# Antibody substitutions against a GIY-YIG domain protein

The target is a GIY-YIG domain-containing protein from Xanthomonadales.

Target sequence: MKRDLVTATPAADAASQSPEADGAWCLYLIECRNGSYYAGITNRLDARYAAHVAGRGARYTRANPPLRLLGFRRYPDRASASRAEWQIKQLPRKRKLAFLLADSSQ

Starting antibody Fv, with heavy and light chains each numbered sequentially: VH: QVQLVQSGAEVKKPGASVKVSCKASGYSIEDDFMHWVRQAPGQGLEWMGRIIVFLGLPKYAPRLQDRVTMTRDTSTSTVYMELSSLRSEDTAVYYCARINTNPSDDRDYWGQGTTVTVSS VL: DVVMTQSPLSLPVTLGQPASISCKSSQSLQNLFGNNLLNWFQQRPGQSPRRLIYEASNRDSGVPDRFSGSGSGTDFTLKISRVEAEDVGVYYCMQTNQQLYTFGQGTRLEIK

Predicted structure:
Amino acid sequence: MKRDLVTATPAADAASQSPEADGAWCLYLIECRNGSYYAGITNRLDARYAAHVAGRGARYTRANPPLRLLGFRRYPDRASASRAEWQIKQLPRKRKLAFLLADSSQ
Amino acid sequence: QVQLVQSGAEVKKPGASVKVSCKASGYSIEDDFMHWVRQAPGQGLEWMGRIIVFLGLPKYAPRLQDRVTMTRDTSTSTVYMELSSLRSEDTAVYYCARINTNPSDDRDYWGQGTTVTVSS
Amino acid sequence: DVVMTQSPLSLPVTLGQPASISCKSSQSLQNLFGNNLLNWFQQRPGQSPRRLIYEASNRDSGVPDRFSGSGSGTDFTLKISRVEAEDVGVYYCMQTNQQLYTFGQGTRLEIK
């Protein structure tokens, strides 16, 4: 279980570095105003989040506007980010943020 | 209501180990992190580490990482902190705390503290 | 590690007067998303800590409105508009911008 949820090579602590600076693919998590979480992947996080805030991001976040961006986690490529996106979507809301923050750098 | 109940006070000799338990009720312990914080007599709070309970995945403060182990037993709703190679400066009150990963979801909850005394 | 520096370390206050506690961090606590990941905790004598403020300025549920937090980046302040006897204790700032959480040294509030 735990090994399957953390399959990509861990990146540096997400809170200290922007993924757009190195073009890395990342999984990100948005808290919406209705209390739900939206997960997505991108290699242009600042632009992608701005699009969600502006109502150009996704059907879900147009219907449920973003409250804030909770964080992100880097992946070495789009394929690994896509697998992580699928994994996080299988988790209940209250475990999604913990999955995102499960950095193996310790 | 959320409660964190810790094991009782311990008196240890230098070089021994101590294992403190923290039993949760009022929520599923797999739903959040569990943190450990200690406080030496007359001193401030020191963060020791946290465990992501549903993954069993700890992260430790660098000063303690060689001596601290955090584990969980979800069947008993309990988290453990073990500190080995005890020294007199490890004398402290040890707290477990649920500090929500998204702080707007709920308030924090703390155990009552466990006094560990390390004396020769 | 992020170093958190509080001032003053000891704060005697007359009942009913305001109190102000400073917390400075060695690096910005503003994350990439604009949130300031700075918390304030209260520890009354003989008790476990309790969070008062999260994300620099948000009061937790049940925290009296005489407590307020402000600041951004590296400089933060906790204010008590009118100190009451029950406010005696030690106040800690704590950063969560880096997953290796760190506390300030604490500010002991006493009634003079």

Every structure and binding outcome here is a computed prediction, and none comes from a measurement.

## 1. Heavy F54Y

Heavy F54, in CDR-H2, rests against target L91, R95 and F99. With tyrosine in its place, predicted binding is stronger, and this variant becomes the parent sequence.

Of those partners, Y54 keeps only R95, and the antibody shifts on the target. Heavy L55 now meets target A98, heavy N102 meets target L70, and heavy S104 hydrogen-bonds to target E31. Heavy I52 loses target A102, and heavy N102 loses its hydrogen bond to target R68. The benefit may come from this overall resettling more than from the added hydroxyl's own contacts.

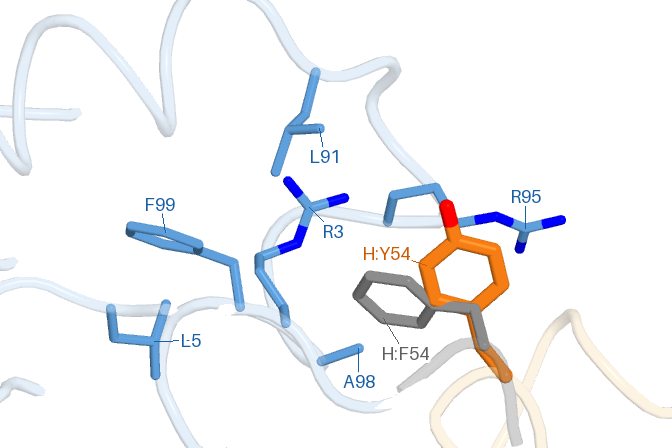
Heavy F54Y near target L91, R95 and F99, with the old side chain gray, the new one orange and target residues blue. Throughout, dashed lines are the polar contacts of just the one model drawn; the description keeps to bonds found in a majority of the models.

## 2. Heavy N102P

In CDR-H3, heavy N102 hydrogen-bonds to target E31 and Y37 and touches L70. Proline is predicted to weaken binding greatly, so the parent sequence stays.

The variant cannot be placed reliably on the target, leaving its contacts unknown. Proline has no hydrogen-bonding side chain and restricts the backbone, either of which could account for the loss.

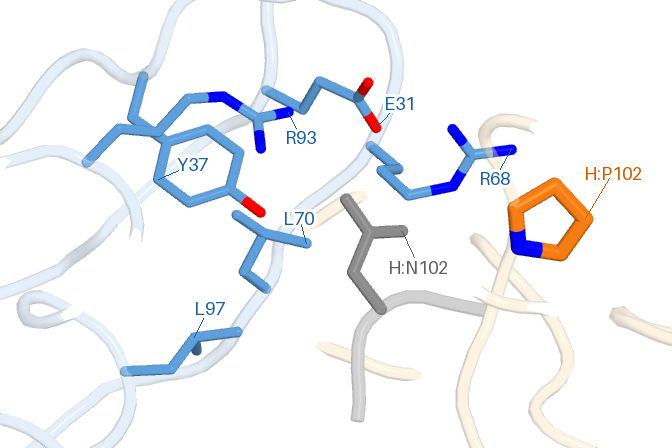
Heavy N102P, overlaid on the parent's pose, near target E31, Y37 and L70.

## 3. Light Q99F

Light Q99, in CDR-L3, lies against target L101. The phenylalanine variant scores far below the parent sequence and is dropped.

No dependable binding arrangement emerges. Although a leucine neighbor might seem to invite a hydrophobic partner, a rigid ring may not fit where the flexible, polar glutamine does.

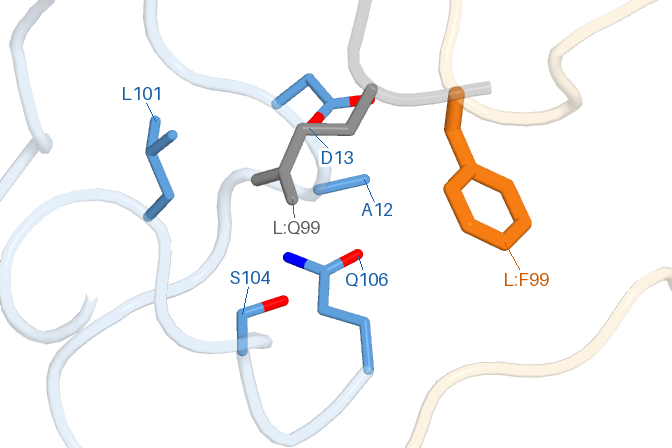
Light Q99F with target L101, S104 and Q106.

## 4. Light E55Y

Light E55, in CDR-L2, sits against target R68 and forms a salt bridge with it. When tyrosine replaces it, the modelled interface deteriorates sharply, and glutamate is retained.

The new complex is too uncertain to interpret. Tyrosine can stack with arginine but is uncharged, so losing the salt bridge is a likely cause.

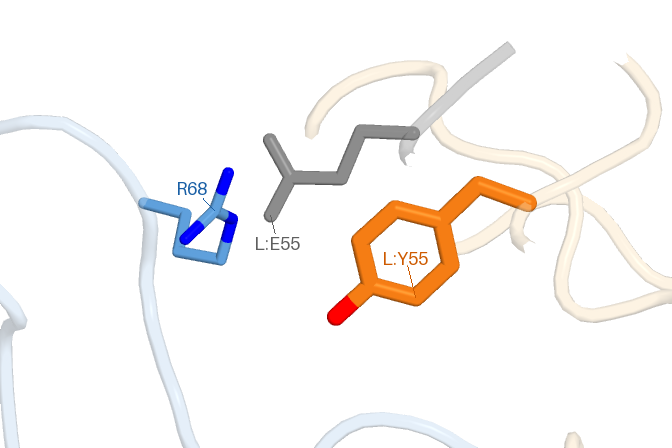
Light E55Y with target R68.

## 5. Heavy N102S

Serine puts a shorter polar side chain in place of heavy N102, the hydrogen-bond partner of target E31 and Y37. Predicted binding is much weaker, and the substitution is rejected.

There is no trustworthy structure to inspect. Polarity alone seems insufficient: a short hydroxyl probably cannot span the two partners that the asparagine amide reaches.

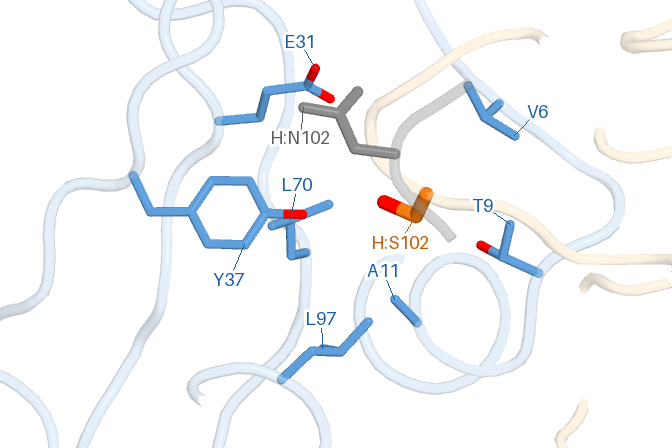
Heavy N102S with target E31, Y37 and L70.

## 6. Heavy N102D

Aspartate matches the shape of heavy N102 while bringing a negative charge to its site beside target E31, Y37 and L70. This variant scores far below the parent sequence, which is kept.

Its placement is unresolved. Aspartate lacks the amide's hydrogen-bond donor and would face the acidic target E31, plausibly turning an attraction into a repulsion.

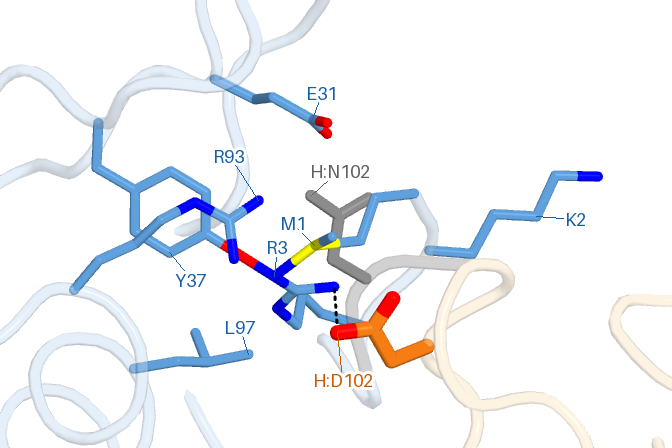
Heavy N102D with target E31, Y37 and R93.

## 7. Heavy N102E

Glutamate offers longer reach and a negative charge where heavy N102 bonds to target E31 and Y37. The modelled interface deteriorates severely, so asparagine stays.

No new contacts can be assigned with confidence. The extra length apparently does not make up for the missing donor or the like charge near target E31.

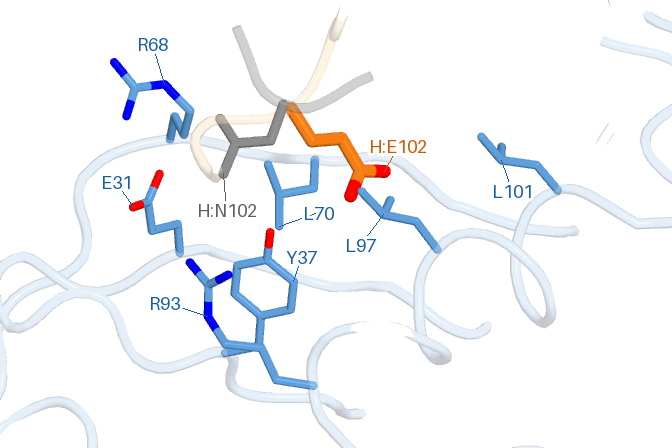
Heavy N102E, overlaid on the parent's pose, near target E31, Y37 and R68.

## 8. Heavy L57K

Heavy L57, in CDR-H2, touches target A102. With lysine here, predicted binding is essentially unchanged, and the parent sequence keeps leucine.

K57 lies against target Q106 instead, while heavy I52 picks up target A102. This exchange may explain why the position tolerates a charged side chain without benefiting from it.

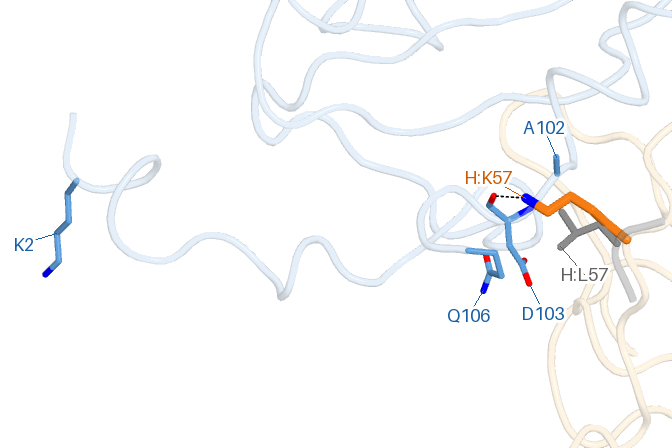
Heavy L57K with target A102, D103 and Q106.

## 9. Heavy T101S

Heavy T101, in CDR-H3, contacts target L97, and serine removes just one methyl group from it. The substitution is predicted to weaken binding greatly and is not kept.

The prediction settles on no reliable pose. The methyl may supply close packing against the leucine, or threonine's branching may help shape the loop that presents heavy N102.

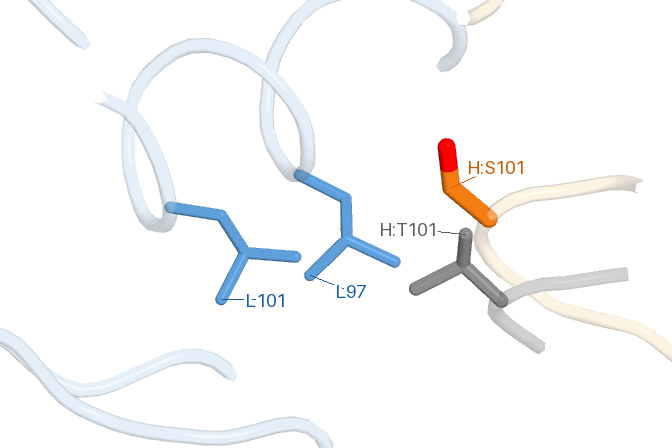
Heavy T101S with target L97 and L101.

## 10. Heavy F33I

The ring of heavy F33, in CDR-H1, lies over target A98 and L101. Isoleucine scores about level with the parent sequence, so phenylalanine remains.

I33 keeps only A98, and the pose moves. Heavy T101 takes up target L101, heavy I52 gains target A102, and heavy E30 trades a backbone hydrogen bond to target R95 for a salt bridge. Meanwhile, heavy D31 loses its salt bridge to target K94, and heavy L55 leaves target A98. These gains and losses appear to cancel.

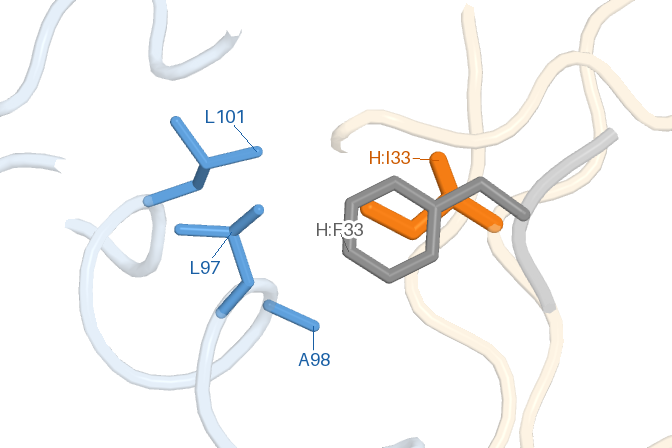
Heavy F33I with target L97, A98 and L101.

## 11. Heavy D105N

Heavy D105, in CDR-H3, forms a salt bridge with target R93 but also sits near the like charge of target E31. With neutral asparagine, predicted binding is far weaker, and aspartate is retained.

The variant's position on the target is uncertain. Neutralizing the residue removes attraction and repulsion together, and the result suggests that the attraction to R93 matters more.

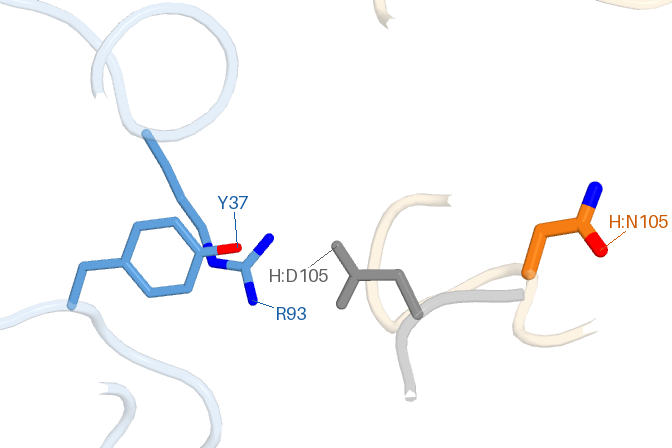
Heavy D105N, overlaid on the parent's pose, near target Y37 and R93.

## 12. Light F33E

Light F33, in CDR-L1, nestles among target Y49, R68 and L69, with a backbone hydrogen bond to Y49. The modelled interface deteriorates greatly with glutamate, and the variant is discarded.

No credible complex is predicted. Even with an arginine nearby, a carboxylate is probably a poor replacement for broad aromatic packing, and burying it means stripping away tightly held water.

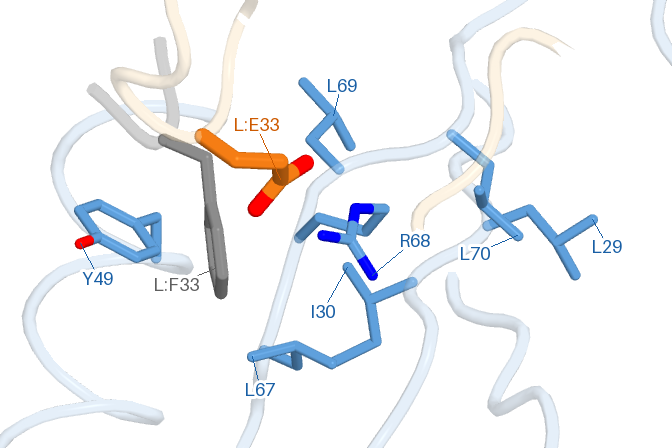
Light F33E, overlaid on the parent's pose, near target Y49, R68 and L69.

## 13. Heavy N102F

Phenylalanine brings a nonpolar ring to heavy position 102, where asparagine touches target L70 and bonds to E31 and Y37. The variant scores far below the parent sequence and is set aside.

Its contacts cannot be read reliably. Any packing against L70 presumably fails to repay the added bulk and lost hydrogen bonds. Together with proline, serine and both acids, this points to a need for asparagine's particular size and amide chemistry.

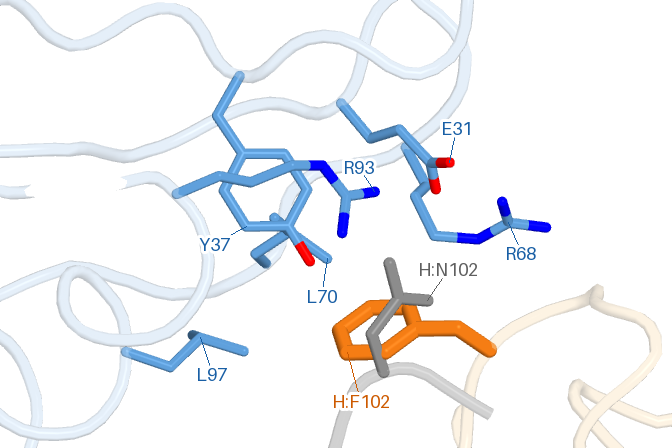
Heavy N102F, overlaid on the parent's pose, near target E31, Y37 and L70.

## 14. Heavy T101R

Arginine introduces a long, positive side chain where heavy T101 meets target L97. Predicted binding is much weaker, so threonine stays.

The resulting geometry is unreliable, though crowding or an unpaired charge could contribute. Since the smaller serine also fares badly, the site seems to favor threonine's compact, branched shape.

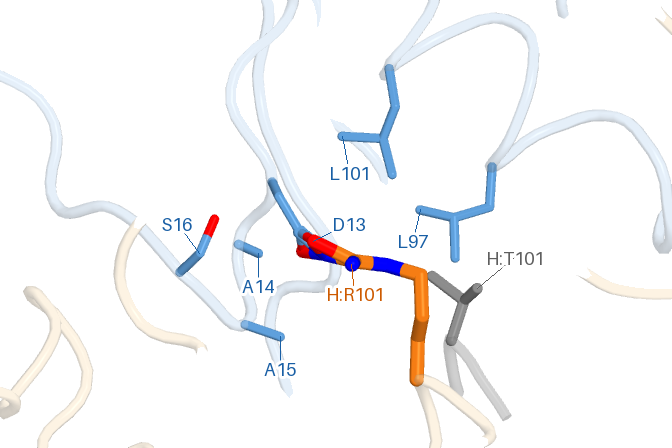
Heavy T101R with target L97 and L101.

## 15. Light N97F

Light N97, in CDR-L3, hydrogen-bonds to target Q17. Phenylalanine is predicted to strengthen binding, and it joins heavy F54Y in the parent sequence.

The ring gives up the hydrogen bond and lies against Q17 and S18 in a target loop. Polar residues also offer surface for packing, and this broader contact may be worth more than a hydrogen bond that competes with water.

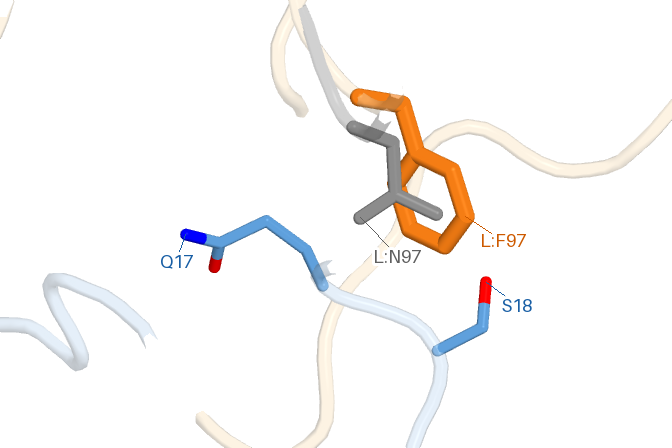
Light N97F with target Q17 and S18.

## 16. Light L32D

Light L32, in CDR-L1, makes nonpolar contact with target P19 and L45. The aspartate variant scores far below the new parent sequence and is not carried forward.

Its binding mode remains undetermined. Neither proline nor leucine has a side chain that can compensate a charge, so aspartate likely sacrifices hydrophobic packing for little in return.

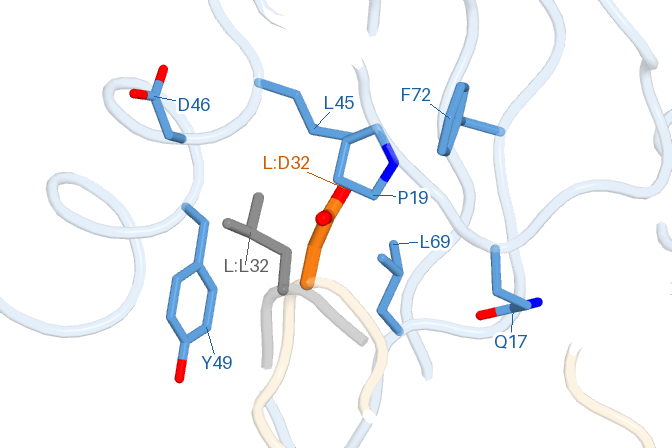
Light L32D, overlaid on the parent's pose, near target P19, L45 and D46.

## 17. Heavy L55Y

Heavy L55, in CDR-H2, touches target A98. With tyrosine, the modelled interface improves, and the substitution enters the parent sequence.

Y55 keeps A98 and extends to target L5 and F99, while heavy I52 regains target A102. The larger ring probably covers this hydrophobic patch more fully than leucine can.

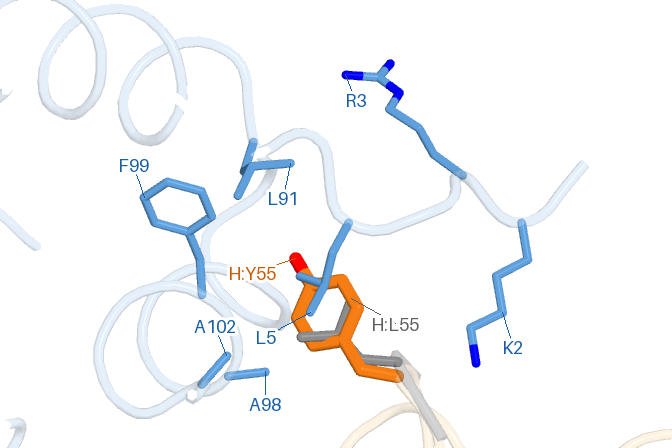
Heavy L55Y with target L5, A98 and F99.

## What the target wants from a binder

The best design overall is heavy F54Y + heavy L55Y + light N97F. Its predicted binding is far stronger than that of the starting antibody, with moderate confidence in the modelled interface.

Final sequence: VH: QVQLVQSGAEVKKPGASVKVSCKASGYSIEDDFMHWVRQAPGQGLEWMGRIIVYYGLPKYAPRLQDRVTMTRDTSTSTVYMELSSLRSEDTAVYYCARINTNPSDDRDYWGQGTTVTVSS VL: DVVMTQSPLSLPVTLGQPASISCKSSQSLQNLFGNNLLNWFQQRPGQSPRRLIYEASNRDSGVPDRFSGSGSGTDFTLKISRVEAEDVGVYYCMQTFQQLYTFGQGTRLEIK

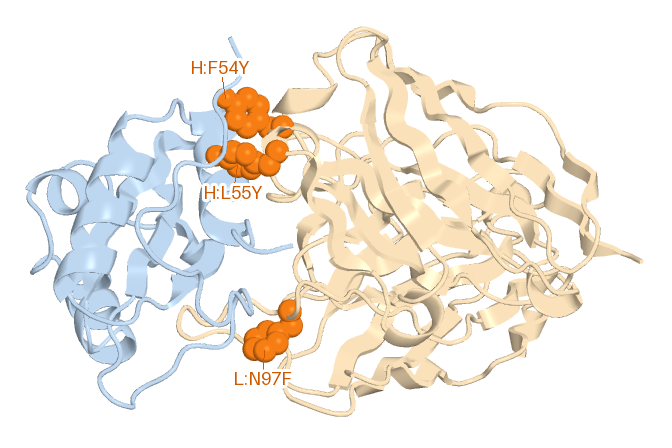
The whole final complex, with the target pale blue, the binder pale orange and the side chains that differ from the start as orange spheres.

In CDR-H3, the predictions favor a precise fit. They call for threonine at heavy 101 against target L97, asparagine at heavy 102 to bond with target E31 and Y37, and a negative charge at heavy 105 for target R93. An acid at light 55, paired with target R68, is likewise preferred.

Around these positions, the predictions favor aromatic and hydrophobic packing. Light L32 covers target P19 and L45, light F33 meets target Y49, R68 and L69, and light F97 lies along target Q17 and S18. Heavy Y55 spans target L5, A98 and F99. In the final model, heavy Y54 touches target K2 and R95 and hydrogen-bonds to the backbone of R3. Heavy 33 and 57 appear more forgiving, although each has been tested with only one alternative.

The predictions argue against placing acids at the hydrophobic CDR-L1 contacts, neutralizing light E55 or heavy D105, and reshaping heavy T101 or N102. Aromatic rings must also be judged site by site: they are favored at heavy 55 and light 97, but phenylalanine is strongly disfavored at heavy 102 and at light 99, where glutamine is the preferred partner for target L101.